Our target was a metal ABC transporter permease from Hyphomicrobiales, or possibly one domain of it. The site lay mostly on strands and loops, with a mixture of aromatic, aliphatic and charged side chains.

The target sequence: MRRTMWTALAVAAMTTFGGGAFAAPELQRVRGTVEKSEGGTLTVKTVEGGTQTVQIDGATFAWVVKSSLDQIKDGVFIGTATKGDNPPTALEVVLFPEEMRGTAEGHYAWDAIPDQTGGGSVVKSSMTNGTVKAGGASSGGAPKVKSSMTNATVTGNTASGAAGERTLTVTYDKDGSKTIVVPPKAPIVAFEKSDKSVLTPGGKVFVVAAKDGDKLTAKLVAVGKDGLTPPM

We started from this helical, 79-residue minibinder: SDEVREIYELFLAFIESFRSGDLDDDQYRDVRMLLMFRFMFAPNDDDREMLRYFLRLLNRLRNRASGDDDDFAAFRRRR

Folding the sequences together gives this model.
């Protein structure tokens, strides 16, 4: 009988962590440039123009590294944030390690992220419509667009349309399938495991942090290698 | 390990929000992202197996909340 795993899970569930541990923590995303990192504290000059500090002890650290469309072969597990639905168009593509295939598949709502593909309309300085709910006026960069995330296994990658454009076919979950257009300018990236040494001044950083009052504790820190801006 | 304990506590809080009907797409997205990164970089096989279990459970909870799109279609039609 394989009861040890269930027994361990039941025991862990009975373990009480401080009173606030059962409340869903507020998570906050921080994007910007590393200003400095010392004493377990990361200081970020945010894309919004301010300064944010986060505690980094216990965080997961990664490099964001450039990859390419020709690395996206059949069987590769990817994540892609897309805009539109006729067909969906990739805003970025991330290649994941093989061991994530089958355990992290899905399709779900994603963040508003910069559209680096050059195909989106410029939502410049027009606070006028008020229809764009979240920061569609992130100045200093590509305009943000609302997106959907698909984590799926590639089943095809063919040339399509304009030069450098590809069409991916992917499958996820039990019967999920999508055809996704990848424009030539869409960032194609992967992650490499690292440590706090990624935090060099000037690096472009993406942080997911737990907020507790005024204190941010980073859970994930990703820095673009060679000046790359993390596309998430 | 301490890292798995941290994620377990986070997952318990997410489960409680899900059961109470306070599911938030932003919270789902962020918790999923954290679990995926912790799984991808798990330091040992025990942590990796536990994180795989959490990711599978998260997917099951999301899929049941979505149903077969019947609840989604009804929700969309209310607009």
């Amino acid at each position: 009988m394989r009861r040890t795993m269930w027994t361990a899970l039941a025991v862990a569930a009975m373990t009480t962590f401080g009173g606030g541990a059962f409340a869903a923590p507020e998570l906050q995303r921080v994007r910007g440039t590393v200003e400095k990192s010392e004493g377990g504290t990361l200081t970020v000059k945010t894309v919004e123009g301010g300064t944010q500090t986060v505690q980094i002890d216990g965080a997961t650290f990664a490099w964001v590294v450039k990859s390419s469309l020709d690395q996206i072969k059949d069987g590769v597990f990817i994540g892609t944030a897309t805009k539109g639905d006729n067909p969906p168009t990739a805003l970025e593509v991330v290649l994941f390690p093989e061991e994530m295939r089958g355990t992290a598949e899905g399709h779900y709502a994603w963040d508003a992220i910069p559209d680096q593909t050059g195909g989106g309309s410029v939502v410049k300085s027009s606070m006028t419509n008020g229809t764009v709910k979240a920061g569609g006026a992130s100045s200093g960069g590509a305009p943000k667009v609302k997106s959907s995330m698909t984590n799926a296994t590639v089943t095809g990658n063919t040339a399509s349309g304009a030069a450098g454009e590809r069409t991916l076919t992917v499958t996820y979950d039990k019967d999920g399938s999508k055809t996704i257009v990848v424009p030539p300018k869409a960032p194609i990236v992967a992650f490499e495991k690292s440590d706090k040494s990624v935090l060099t001044p000037g690096g472009k950083v993406f942080v997911v942090a737990a907020k507790d009052g005024d204190k941010l504790t980073a859970k994930l820190v990703a820095v673009g290698k060679d000046g790359l801006t993390p596309p998430m | 390990s301490d890292e798995v304990r941290e994620i377990y506590e986070l997952f318990l809080a997410f489960i409680e929000s899900f059961r109470s009907g306070d599911l938030d797409d932003d919270q789902y997205r962020d918790v999923r992202m954290l679990l995926m990164f912790r799984f991808m970089f798990a330091p040992n096989d025990d942590d990796r197996e536990m994180l795989r279990y959490f990711l599978r459970l998260l997917n099951r909870l999301r899929n049941r909340a979505s149903g077969d799109d019947d609840d989604f279609a009804a929700f969309r039609r209310r607009r």

All the structures and outcomes you'll hear about were computed, with each effect judged by comparing modelled interfaces, and nothing was measured.

The first candidate carried Y8K, S17A and F39L, and was predicted to bind far worse. Binder Y8 had rested against target A13, S17 had grazed A24, and F39 had covered E99 and M100. Losing both rings may have mattered, but the new placement was too uncertain to interpret.

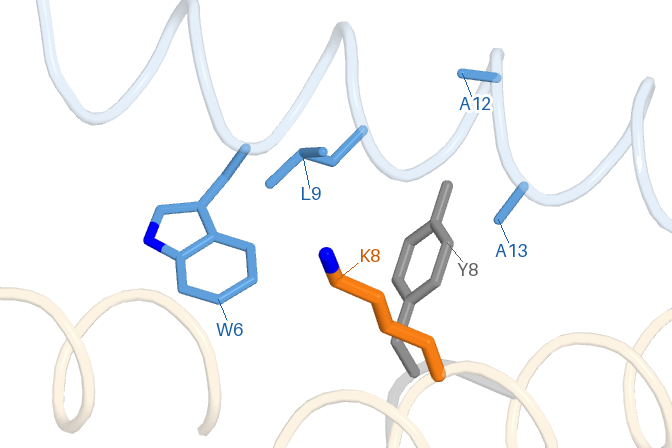
Y8K beside target W6, L9, A12 and A13, with the old side chain gray, the new one orange and target residues blue. Here and below, any dashes link polar atoms that lie close in one sampled model; the text follows the consensus of the predictions, so the two can differ.

With M33F and F39W, the modelled interface deteriorated sharply. Binder M33 had nestled among target W110, F206 and L220, where a rigid ring might fit less easily than flexible methionine. But position 39 grew too, and no reliable arrangement emerged to separate the effects.

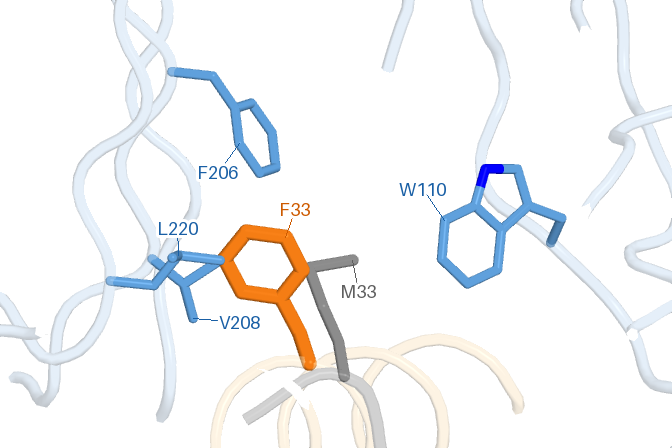
M33F laid onto the earlier design's pose, near target W110, F206, V208 and L220.

E6R with S17D left predicted affinity about unchanged. Binder E6 gave up its salt bridge to target K219, and neither new side chain kept a steady contact. That bridge was apparently dispensable.

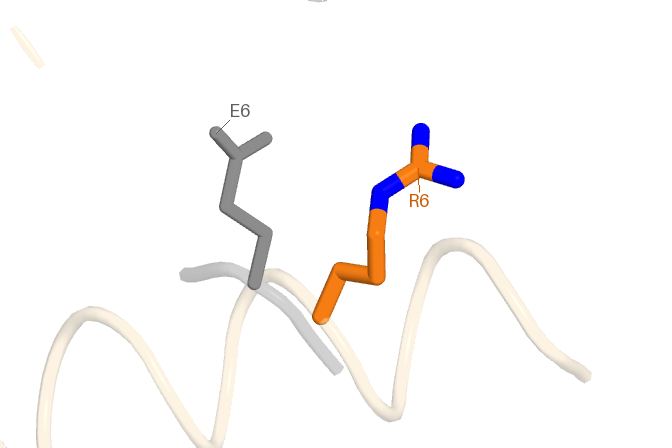
E6R, with the old binder laid onto the new pose and no target residue close enough to draw.

Next came Y8A, L12K and N59P, and predicted affinity decreased. Position 8 left target A13, while position 12 remained unengaged. Binder N59 had hydrogen-bonded to the backbone of target E105, which proline's side chain cannot do. The binder shifted, and its R32 lost backbone bonds to target A104 and E105.

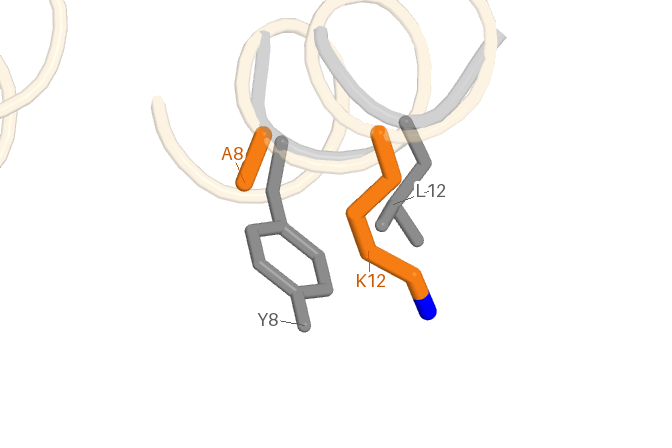
Y8A and L12K, with the old binder laid onto the new pose and no target residue within drawing range.

A candidate combining A13G, M36I and F37Y was predicted to bind much worse. Binder A13 had touched target A24, M36 had lain against F96, M100 and A104, and F37 against A62, F191 and L220. Branching or a hydroxyl might disturb such greasy surroundings, though without a trustworthy placement that remained conjecture.

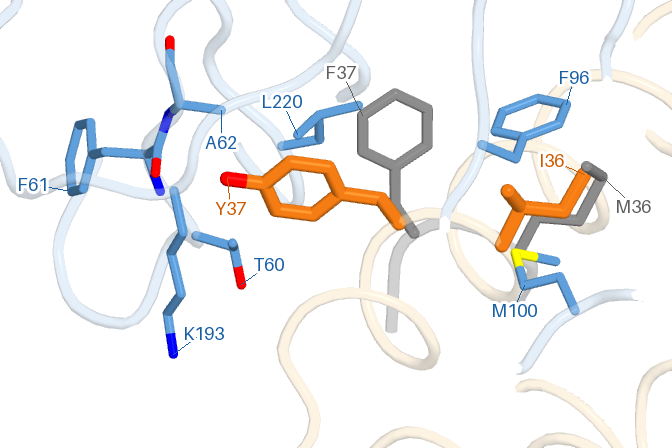
F37Y and M36I amid target T60, A62, F96, M100 and L220.

The modelled interface deteriorated with R29Q, R38L and N59K. At binder position 29, glutamine traded target W110 and D111 for Y108. Leucine could not reproduce binder R38's hydrogen bonds to target T60 and the G58 and K219 backbones. Binder K59 kept the bond to target E105 and added a salt bridge to D173, evidently without rescuing the combination.

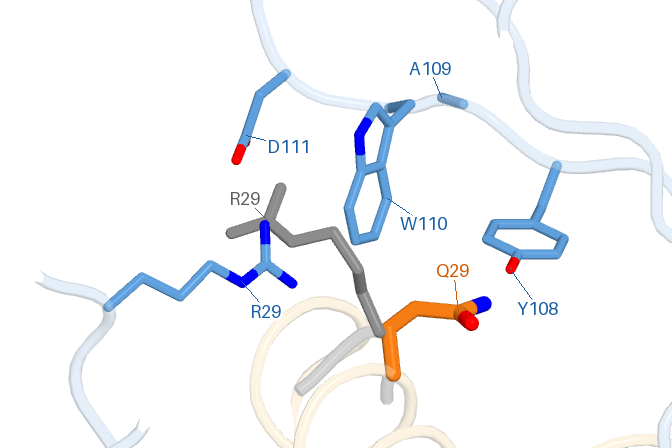
R29Q near target R29, Y108, W110 and D111.

L10H and L34F together lowered predicted affinity. Histidine stayed against target P25 and gained a bond to the A23 backbone. Binder L34 had fitted among target L27, V208 and K219, but phenylalanine lost V208 and the binder moved, suggesting that the ring was too bulky.

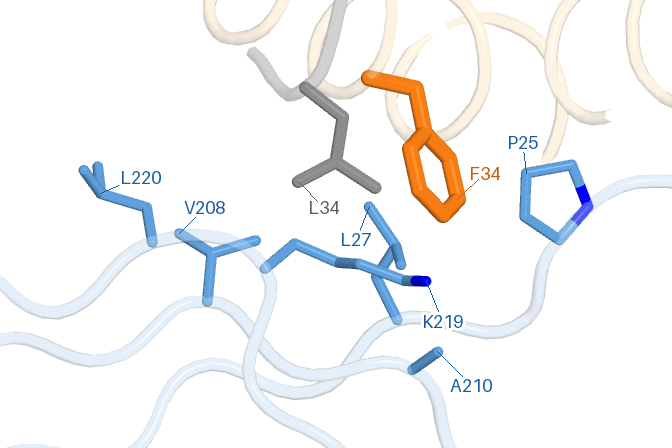
L34F with target P25, L27, V208 and K219.

For S17A, R29N and R78L, the modelled interface was essentially as good as before. Position 17 still brushed target A24, and position 78 stayed clear. Asparagine at binder 29 kept target W110, lost D111 and removed a positive charge from beside the target's own R29. The arginine seemed replaceable.

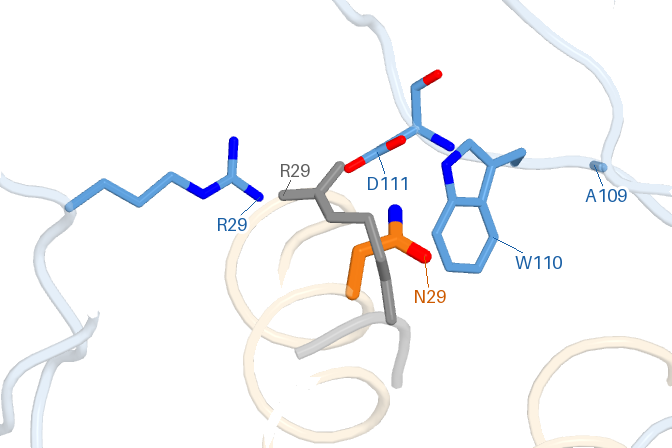
R29N alongside target R29, A109, W110 and D111.

R32L, F39S and F41R also made little difference to predicted affinity. Binder R32's hydrogen bonds to target A104, E105, Y108 and N151 gave way to a leucine contact with W110, and serine at 39 retained only M100. Binder F41 had spanned target T60, A62, E192 and K193, whereas arginine bonded to the G58 backbone. The binder shifted, and the contacts don't explain why so much change cost so little.

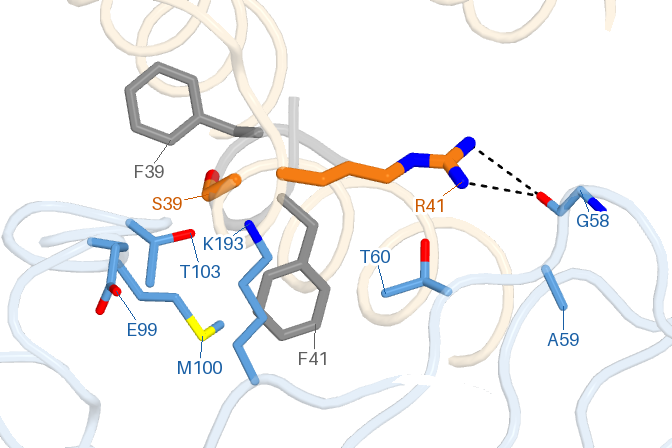
F41R and F39S with target G58, T60, E99, M100 and K193.

Predicted affinity fell steeply with R29L and F41L. Binder L29 lost target W110 and only skimmed D111, while L41 held T60 and K193 but lost A62 and E192. Both remained at the interface with less coverage, so either could have contributed.

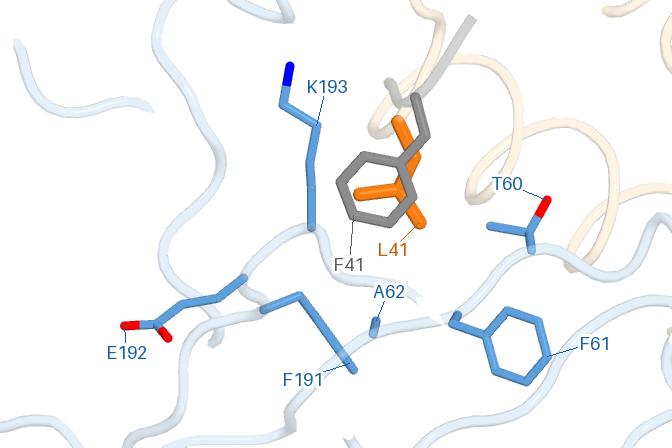
F41L beside target T60, A62, E192 and K193.

With E3K, F14I and L34I, the modelled interface improved. Binder positions 3 and 14 had no steady target contact before or after. Isoleucine at 34 kept leucine's partners, target L27, V208 and K219, and binder F39 additionally reached target T103. Similar size and different branching may have suited that hollow, but the contacts didn't single out a cause. This became the working design, with all three mutations carried forward.

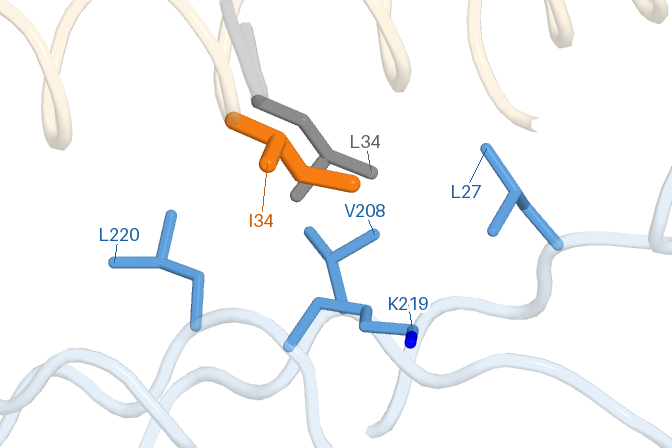
L34I among target L27, V208, K219 and L220.

Adding L10I and N59K gave a candidate predicted to bind worse than that working design. Binder L10 had by now settled against target L27, and isoleucine lost that contact. Binder K59 preserved the backbone bond to target E105, although binder R32 lost its own.

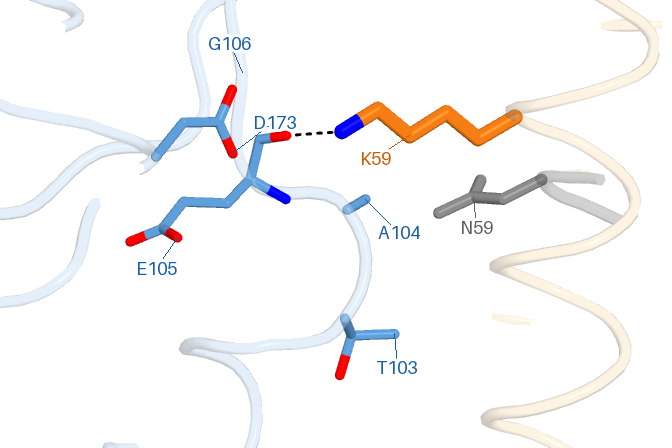
N59K near target T103, A104, E105 and D173.

D25S with F41L decreased predicted affinity. Binder position 25 moved from target A109 to D111, and leucine at 41 again surrendered A62 and E192. Seeing that loss with a different companion mutation suggested that leucine covered this patch poorly.

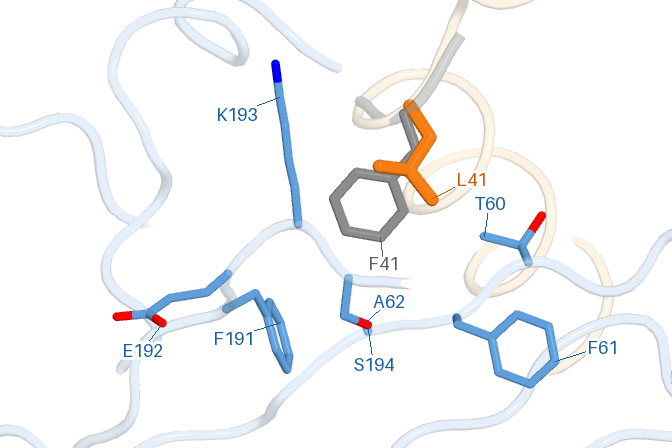
F41L facing target T60, A62, F191, E192 and K193.

L10V, F37V and D46Y brought a large deterioration in the modelled interface. Binder position 10 lost target L27, and position 46 lost a salt bridge to target R2. Valine at 37 still met target F191 and L220 but no longer A62 or M232, plausibly leaving the ring's space underfilled.

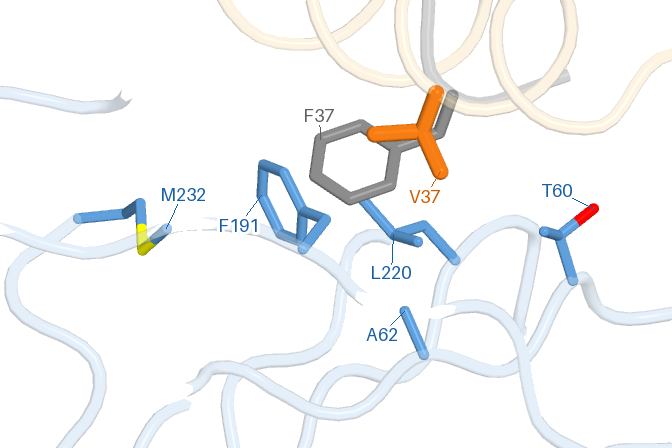
F37V with target A62, F191, L220 and M232.

The combination E16F, I34Y and D46Q was predicted to bind far worse. Binder E16 had merely brushed target F17, and phenylalanine spread across M14, F17 and F22. However, Q46 lost the bridge to target R2, and Y34 kept only K219, leaving L27 and V208. As with phenylalanine at 34, a ring seemed a poor fit.

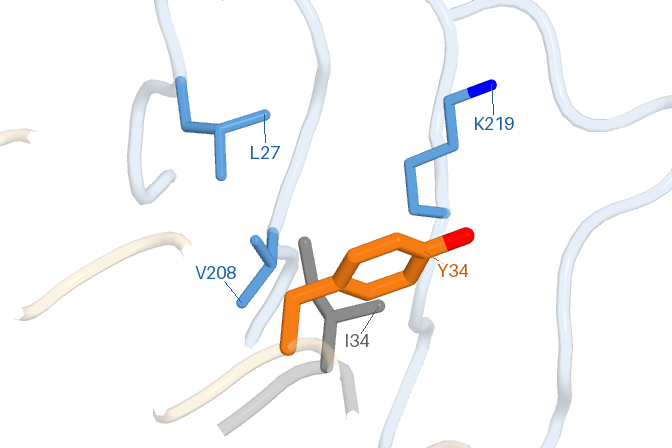
I34Y next to target L27, V208 and K219.

Predicted affinity dropped greatly with F39L, M40L and F41M. Binder position 39 lost target E99, and 41 lost A62 and E192. Binder M40 had reached target F96, P97, M100 and F191, while leucine met just M100 and K193. The binder shifted as well, suggesting that keeping these side chains hydrophobic was not enough to preserve their fit.

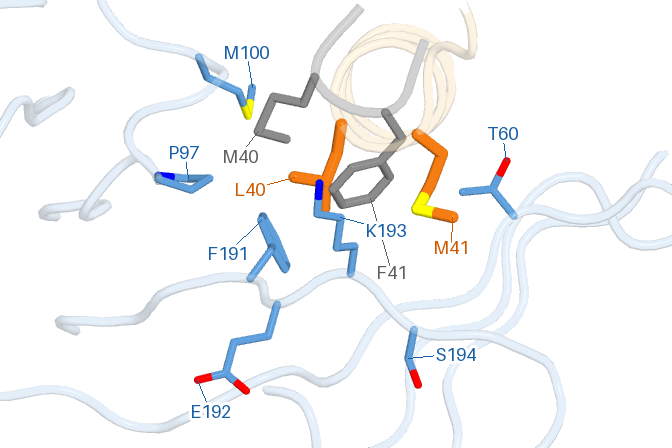
M40L and F41M near target T60, P97, M100, F191 and K193.

A13G with R29I was predicted to bind better, and both mutations entered the working design. Position 13 remained marginal, just brushing target A24. Isoleucine at binder 29 gave up a salt bridge to target D111, but kept W110 and removed the like-charge pairing with target R29. Binder D26 gained a backbone hydrogen bond to that arginine. Charge relief may have helped, yet the glutamine, asparagine and leucine candidates had removed that charge without improving. Hydrophobic contact with W110 may therefore have mattered too, though isoleucine was never tested alone.

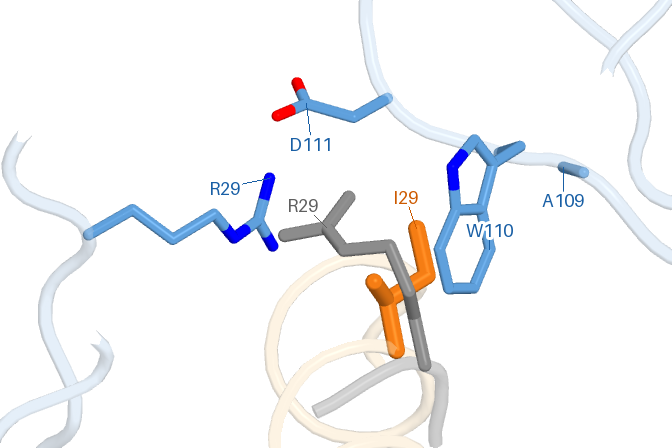
R29I beside target R29, A109, W110 and D111.

That was the best design overall, carrying E3K, A13G, F14I, R29I and L34I. It was predicted to bind far better than the start, with a confidently modelled interface.

Its sequence: SDKVREIYELFLGIIESFRSGDLDDDQYIDVRMILMFRFMFAPNDDDREMLRYFLRLLNRLRNRASGDDDDFAAFRRRR

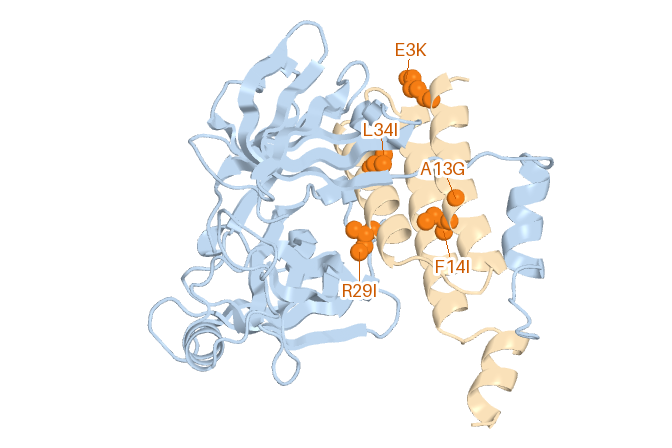
The final complex, with the target pale blue, the binder pale orange and side chains changed from the start as orange spheres.

So what did this target want? Remembering that mutations always came in groups, the predictions favored a hydrophobic face on the binder's second helix. Isoleucine at 29 lay against target W110, methionine at 33 against W110 and F206, and isoleucine at 34 against L27, V208 and K219. Methionines at 36 and 40 covered target F96 and M100, while phenylalanines at 37 and 41 covered A62 and F191, and another at 39 met E99, M100 and T103.

Around that face, the favored design kept binder L10 against target L27, aspartates at 26 and 30 paired with target R29, and R32 and N59 bonded to the backbone at target A104 and E105, respectively. One shifted candidate did tolerate replacing R32, F39 and F41 together.

The predictions argued against rings at binder 33 or 34, valine or tyrosine at 37, leucine at 39 or 40, leucine or methionine at 41, and the replacements tried at 10 and 59. They favored side chains shaped to fit each hydrophobic patch over ones that simply added bulk.